User: Which surface of bacterial peptide-methionine (S)-S-oxide reductase does this 73-residue minibinder cover?

Target: MEKIALGGGCHWCTEAVFRSLRGVDKVEQGFVASTGSHSTFSEAIIVHFKPESITLKDLVEIHLHTHKSTSYHSMRDKYRSAVYSFSQQQHRDVIGLLKLLQKDFSAPLITQVLPFVSFKPSEARFQNYYISNPEKPFCKAYIAPKLQLLLSQFRTLVTSID

Starting binder: HLSDEEKMEIIKKLARKFIDTFFDEFIEEGLMSADEFVDMFILFVYEAGIKMNKALEKEARKFFREVLEEKMQ

Structure prediction before any mutation:
């Protein structure tokens, strides 16, 4: 069982995407802080996964395709486009993955690799937002299209939409 | 090549639609503060591909807040 933290869009959307994946055991929705200029809490999730069932490359690839990973803007401090590493080896591995995956994108990736420092969970009422509320306007407008992208491009990695 | 004025017209329409669509879900049910709701709107303007400088974003936030306050009355 390994873990990685991911930020880049609304953490409700990110949670729904990663909970639907084969080999993902647990998704913690909340906020992650890193070091230095990235020491503020930013929306993110922690993904707990079985590397024999889903790889770090699969997770990073899905993340880059399920948020606007080439778009920098003023909201990026609150919605930091990042992969947060839990070890120096994982940090190096993700740097290599971003270089490899850049070929899938016509514009430069702005996603950063940052060390994980701390996590603050969302309030319980926000946990599992999509599963609990699939018919609400936000879930239909913003979450469901991301899940449809998973089914069209990453079908073999998806186990359950629920 | 869209002027800031043309962008602002699009943003105003988006703000009204966003509020009409999501007000009950997030504001009426108490899931978000007004500030959080404004931030979410601004995020989705950027995700729709509309680039904003600081002055345009400030105007968009102000307009969104005004429409939101009218609906909350």
């Amino acid at each position: 069982m390994e873990k990685i933290a991911l930020g880049g869009g609304c953490h409700w959307c990110t949670e729904a995407v990663f909970r639907s994946l084969r080999g993902v055991d647990k998704v913690e929705q909340g906020f992650v802080a890193s070091t230095g200029s990235h020491s503020t809490f930013s929306e993110a999730i922690i993904v707990h996964f079985k590397p024999e069932s889903i790889t770090l490359k699969d997770l990073v690839e899905i993340h880059l395709h399920t948020h606007k990973s080439t778009s920098y803007h003023s909201m990026r401090d609150k919605y930091r486009s990042a992969v947060y590493s839990f070890s120096q080896q994982q940090h190096r591995d993700v740097i290599g993955l971003l270089k490899l995956l850049q070929k899938d994108f016509s514009a430069p990736l702005i996603t950063q690799v940052l060390p994980f420092v701390s996590f603050k969970p969302s309030e319980a009422r926000f946990q599992n937002y999509y599963i609990s509320n699939p018919e609400k306007p936000f879930c239909k407008a913003y979450i469901a299209p991301k899940l449809q992208l998973l089914l069209s491009q990453f079908r073999t990695l998806v186990t359950s939409i629920d | 090549h869209l002027s800031d004025e043309e962008k602002m017209e699009i943003i105003k329409k988006l703000a009204r639609k966003f509020i009409d669509t999501f007000f009950d879900e997030f504001i009426e049910e108490g899931l978000m503060s007004a500030d959080e709701f404004v931030d979410m709107f601004i995020l989705f303007v950027y995700e729709a591909g509309i680039k904003m400088n600081k002055a345009l974003e400030k105007e968009a936030r102000k307009f969104f807040r005004e429409v939101l306050e009218e609906k909350m009355q």

Model: It covers an aromatic-rich surface, its first helix lying against target Pro137, Phe138 and Tyr142, its second against target His73, Met75 and Tyr79. All structures and binding outcomes here are computed predictions, not measurements. Each candidate carries binder swaps made on the best design so far, the reference.

User: What happens with phenylalanine 18 to valine, phenylalanine 22 to leucine and leucine 43 to phenylalanine?

Model: Predicted binding is improved, making this the reference. Binder Phe43 keeps target Met75 and Tyr79 and adds Gly9 and His73, while binder Leu22 gives up target Ala141. The ring may fill its site better, though no swap is isolated.

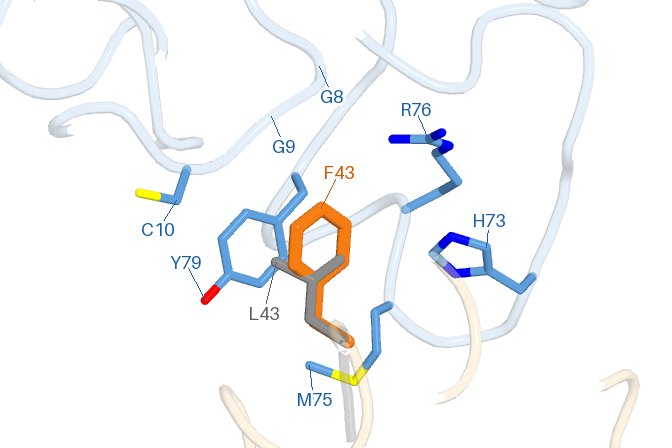
Leucine 43 to phenylalanine, old side chain gray and new orange, with target Gly9, His73, Met75 and Tyr79 in blue. In every panel, a dashed line is a polar contact in that particular model; the description keeps to bonds found in a majority of the models.

User: And leucine 22 to serine, glycine 30 to glutamate and phenylalanine 43 to isoleucine?

Model: The predicted effect is negative. Binder Ile43 retains only target Tyr79, and binder Ser22 merely grazes target Phe138, suggesting lost hydrophobic burial. The backbone hydrogen bond to target Arg125 also disappears.

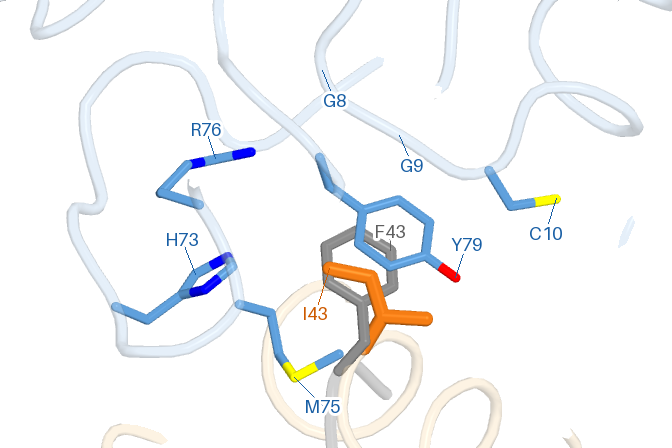
Phenylalanine 43 to isoleucine, with target Met75 and Tyr79.

User: What about leucine 22 to histidine, methionine 32 to leucine and valine 38 to leucine?

Model: Predicted binding is essentially unchanged, so the reference stays. Binder His22 loses target Tyr142 while binder Leu32 gains target Phe126, possibly an even trade. Binder position 38 makes no lasting contact either way.

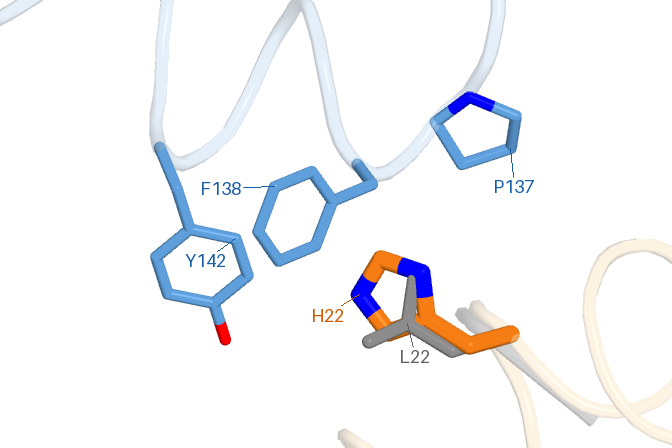
Leucine 22 to histidine, with target Pro137, Phe138 and Tyr142.

User: Leucine 22 to alanine, phenylalanine 26 to tryptophan and phenylalanine 43 to tyrosine?

Model: Predicted binding is greatly reduced. Binder Trp26 gains a hydrogen bond to target Tyr129, but little Ala22 loses target Pro137, Phe138 and Tyr142, and binder Tyr43 loses target His73 and Met75. The lost packing probably outweighs the bond.

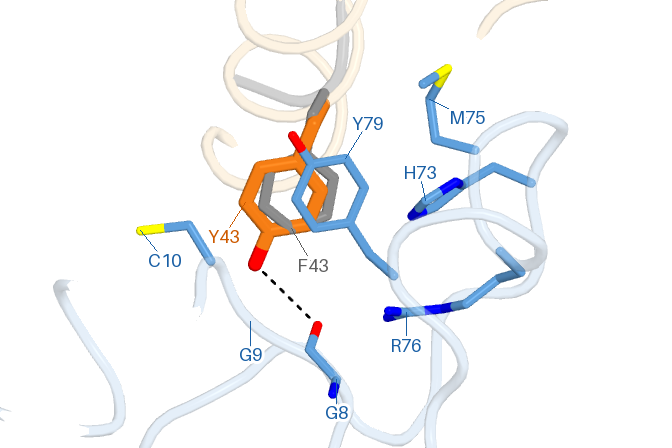
Phenylalanine 43 to tyrosine, with target Gly9 and Tyr79.

User: Isoleucine 42 to valine, tyrosine 46 to glutamine and glutamate 57 to arginine?

Model: These reduce predicted binding. Binder Val42 still touches target Met75, but binder Gln46 trades that contact for hydrogen bonds to target Ser74, where binder Arg57 loses one. Polar bonds may not replace the ring's packing.

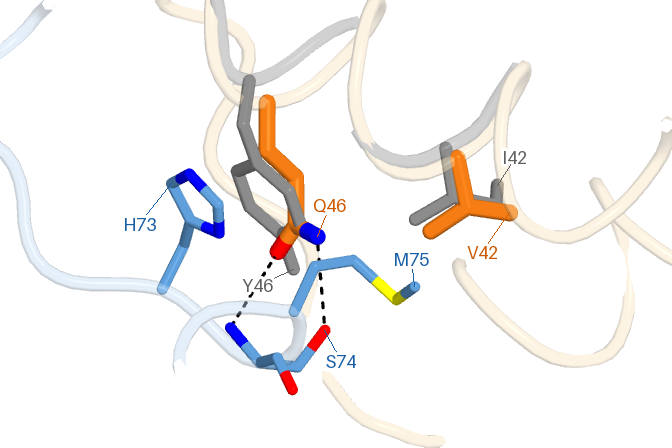
Tyrosine 46 to glutamine and isoleucine 42 to valine, with target His73, Ser74 and Met75.

User: Threonine 21 to glutamate, leucine 22 to phenylalanine and phenylalanine 43 to tyrosine?

Model: The predicted effect is strongly negative. Binder Tyr43 keeps the same partners, Phe22 adds target Ala141, and binder Glu21 only skims the surface, so the contacts don't explain the drop.

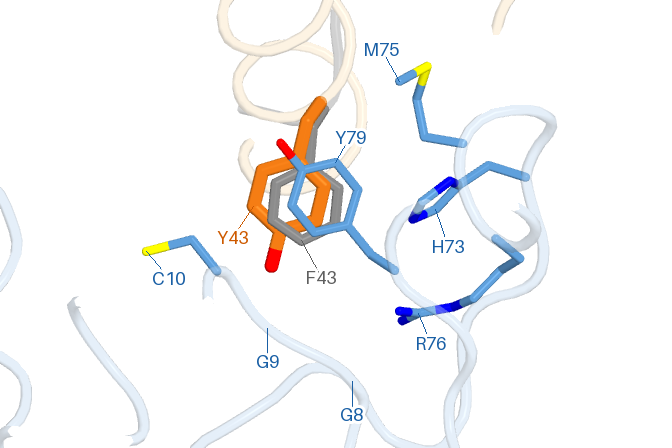
Phenylalanine 43 to tyrosine, with target His73, Met75 and Tyr79.

User: How about leucine 31 to phenylalanine, phenylalanine 44 to tyrosine and glutamate 57 to histidine?

Model: Predicted binding is sharply reduced. Binder Phe31 loses target Phe126 and takes over the backbone bond to target Arg125. Binder Tyr44 and His57 keep their predecessors' partners, although a hydroxyl beside target Phe138 and Tyr142 may be costly to bury.

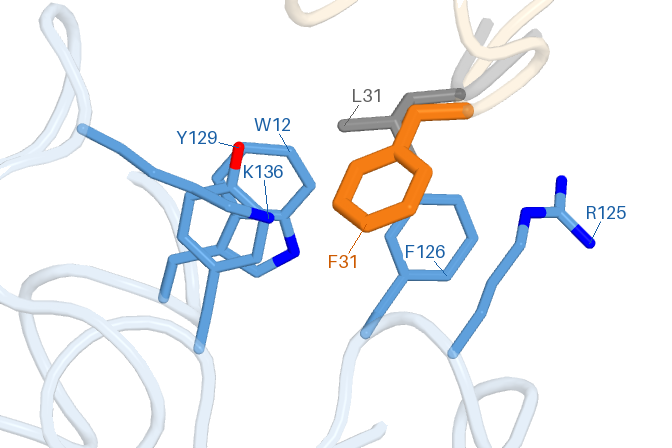
Leucine 31 to phenylalanine, with target Arg125, Phe126 and Tyr129.

User: Phenylalanine 26 to tyrosine, phenylalanine 43 to tyrosine and glutamate 57 to aspartate?

Model: A large negative effect is predicted, and the binder shifts. Its Tyr43 hydrogen-bonds to the target Gly8 backbone, but its Tyr26 leaves target Trp12 and Phe138, perhaps because the hydroxyl suits them poorly. The shorter Asp57 loses the bond to target Ser74.

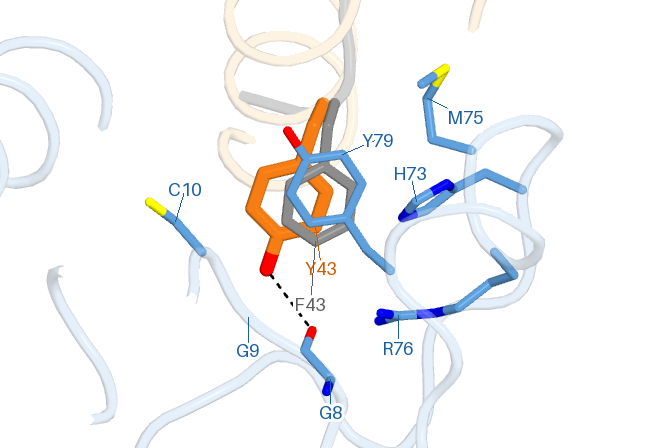
Phenylalanine 43 to tyrosine near target Gly8 and Tyr79, with the old binder overlaid on the new pose.

User: Phenylalanine 43 to glutamine, phenylalanine 44 to tyrosine and tyrosine 46 to serine?

Model: Predicted binding is greatly reduced, and the binder cannot be placed reliably. Removing both rings that lay against target His73 and Met75 is a plausible cause.

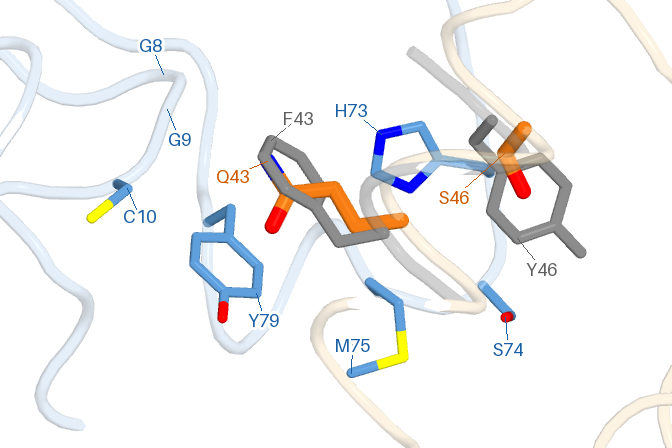
Phenylalanine 43 to glutamine and tyrosine 46 to serine, with target His73, Met75 and Tyr79.

User: Valine 18 to phenylalanine, phenylalanine 26 to leucine and phenylalanine 43 to tyrosine?

Model: The predicted effect is positive, and this candidate becomes the reference. Binder Phe18 rests on target Tyr142, which valine only brushed. Binder Leu26 keeps target Trp12, binder Met40 takes over target Phe138, and binder Tyr43 bonds to the target Gly8 backbone. That tyrosine also appears in much poorer candidates, so its companions probably matter.

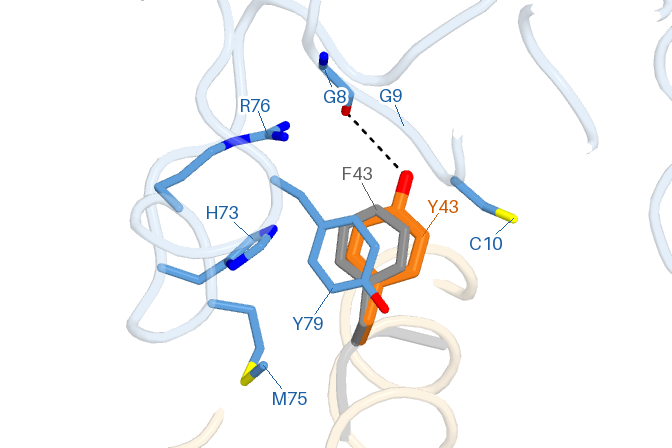
Phenylalanine 43 to tyrosine, with target Gly8, Gly9 and Tyr79.

User: Glutamate 25 to isoleucine, tyrosine 46 to phenylalanine and arginine 61 to methionine?

Model: Predicted binding is reduced, with a shifted pose. Binder Ile25 meets target Lys146, lacking glutamate's hydrogen bonds to target Tyr129 and the Phe138 backbone, which may anchor the first helix. Binder Phe46 keeps the ring contacts, and Met61 has no stable partner.

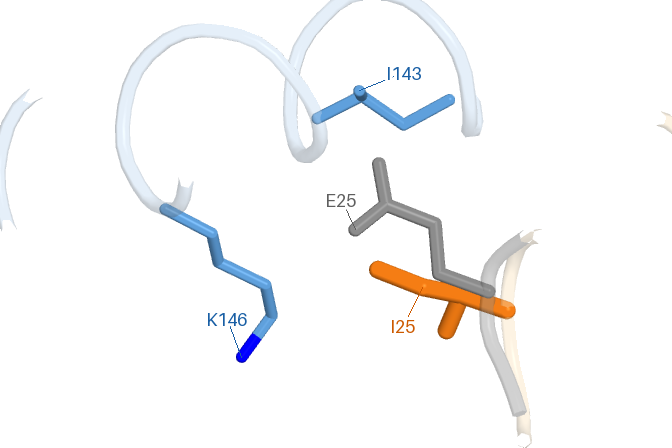
Glutamate 25 to isoleucine near target Ile143 and Lys146, with the old binder overlaid on the new pose.

User: And leucine 22 to tyrosine, glycine 30 to alanine and leucine 31 to valine?

Model: These greatly reduce predicted binding, although binder Tyr22 adds target Tyr142. Binder Val31 loses target Phe126 and inherits glycine's backbone bond to target Arg125. The loop may need glycine's flexibility and leucine's reach.

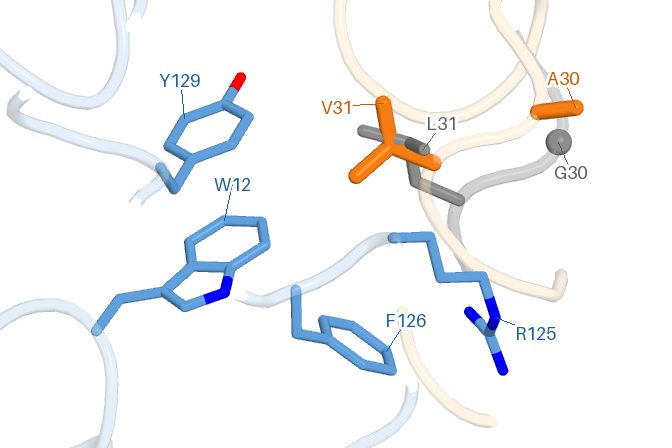
Leucine 31 to valine and glycine 30 to alanine, with target Trp12, Arg125 and Phe126.

User: Glutamate 25 to tryptophan, leucine 31 to tryptophan and methionine 40 to threonine?

Model: The predicted effect is strongly negative. Both tryptophans touch the target, but glutamate's hydrogen bonds vanish and binder Thr40 loses target Phe138. Extra bulk apparently cannot compensate.

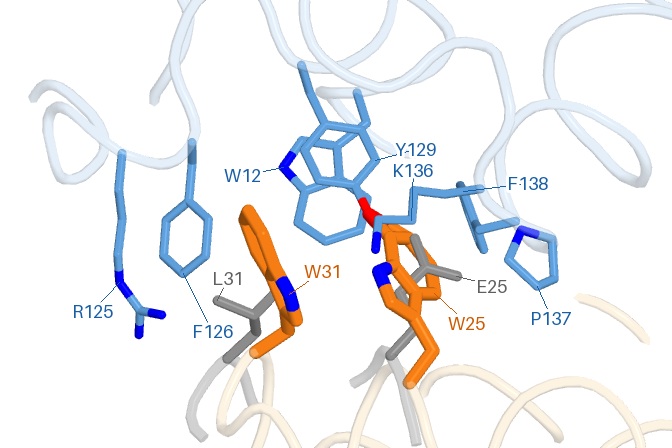
Glutamate 25 and leucine 31 to tryptophan, with target Phe126, Tyr129 and Phe138.

User: Glutamate 25 to valine, methionine 40 to tyrosine and tyrosine 46 to threonine?

Model: Predicted binding is sharply reduced, leaving no trustworthy pose. Valine cannot supply glutamate's hydrogen bonds, threonine removes a ring from target His73 and Met75, and binder Tyr40 might crowd target Phe138.

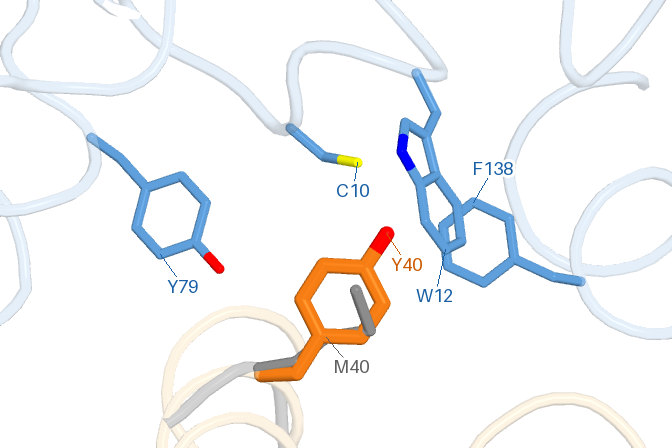
Methionine 40 to tyrosine near target Trp12 and Phe138, with the candidate overlaid on the earlier pose.

User: Glutamate 28 to glycine, tyrosine 43 to phenylalanine and lysine 51 to proline?

Model: Predicted binding is improved, giving a new reference. Binder Phe43 keeps the ring's partners without the bond to target Gly8, so that bond seems dispensable. Binder positions 28 and 51 have no lasting target contact before or after. They may influence backbone shape, but the contacts leave the gain unexplained.

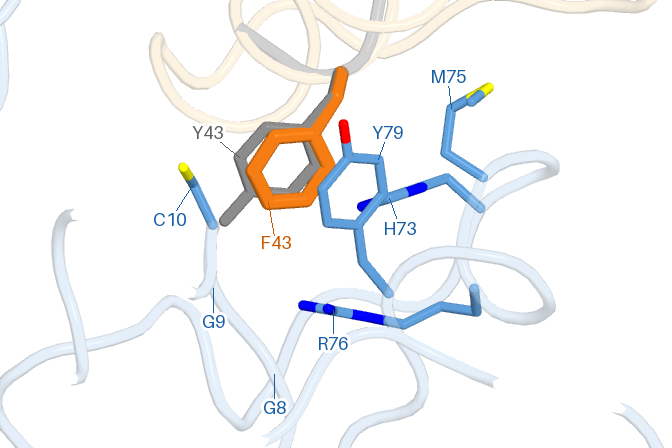
Tyrosine 43 to phenylalanine, with target Gly8, His73 and Tyr79.

User: Glutamate 25 to arginine, tyrosine 46 to histidine and glutamate 47 to histidine?

Model: A large reduction in binding is predicted, with no dependable placement. The glutamates lay beside target Lys136 and Lys68, so removing their negative charges and adding a positive one plausibly hurts.

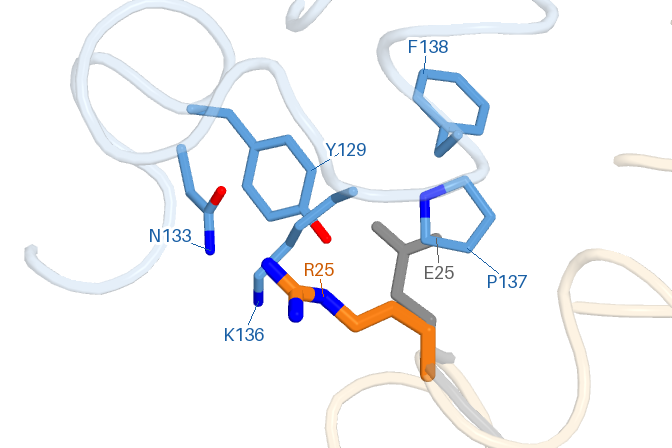
Glutamate 25 to arginine near target Tyr129 and Lys136, with the candidate overlaid on the earlier pose.

User: Threonine 21 to serine, glutamate 36 to arginine and phenylalanine 43 to proline?

Model: The predicted effect is strongly negative, despite a new salt bridge from binder Arg36 to target Glu43. Binder Pro43 loses target Gly9 and may distort the second helix, whose Tyr46 loses target Met75.

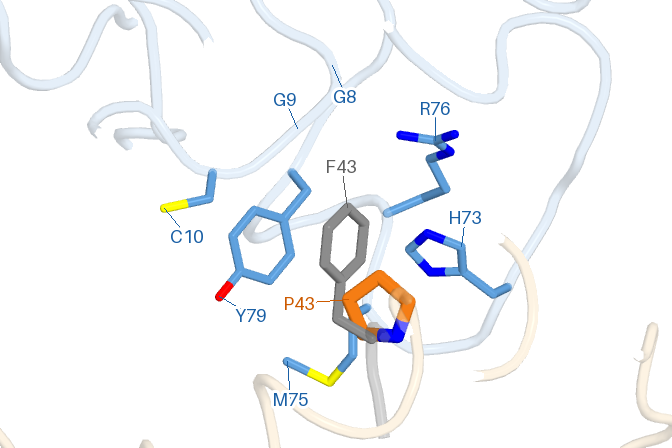
Phenylalanine 43 to proline, with target Gly9, Met75 and Tyr79.

User: Which design is best overall?

Model: The current reference, whose predicted binding is greatly improved over the start: HLSDEEKMEIIKKLARKFIDTLFDELIGEGLMSADEFVDMFIFFVYEAGIPMNKALEKEARKFFREVLEEKMQ

Its net swaps are phenylalanine 22 to leucine, phenylalanine 26 to leucine, glutamate 28 to glycine, leucine 43 to phenylalanine and lysine 51 to proline.

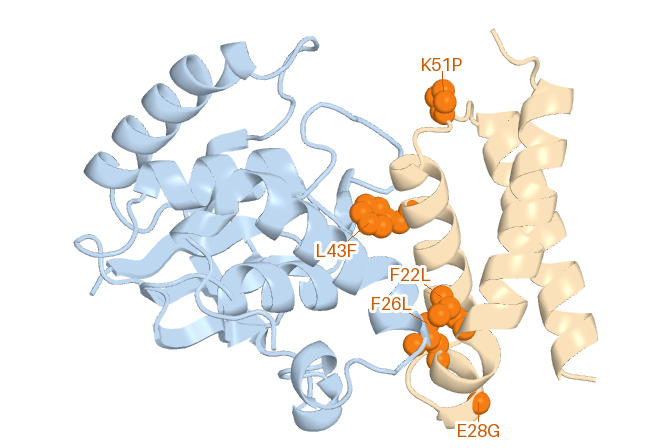
The final complex, target pale blue and binder pale orange, with side chains that differ from the start as orange spheres.

User: What does this target want from a binder?

Model: The swaps come in groups, so individual roles are inferred. The predictions favor rings at binder positions 43 and 46 against target His73 and Met75, and nonpolar binder Phe18, Leu22, Leu26, Met40 and Phe44 across target Trp12, Phe138 and Tyr142. They also favor binder Glu25 bonding to target Tyr129 and the Phe138 backbone, and the binder's Gly30 and Leu31 loop beside target Arg125 and Phe126. They disfavor, in the binder, replacing Glu25, tiny side chains at 22, nonaromatic residues at 43 and tyrosine at 44.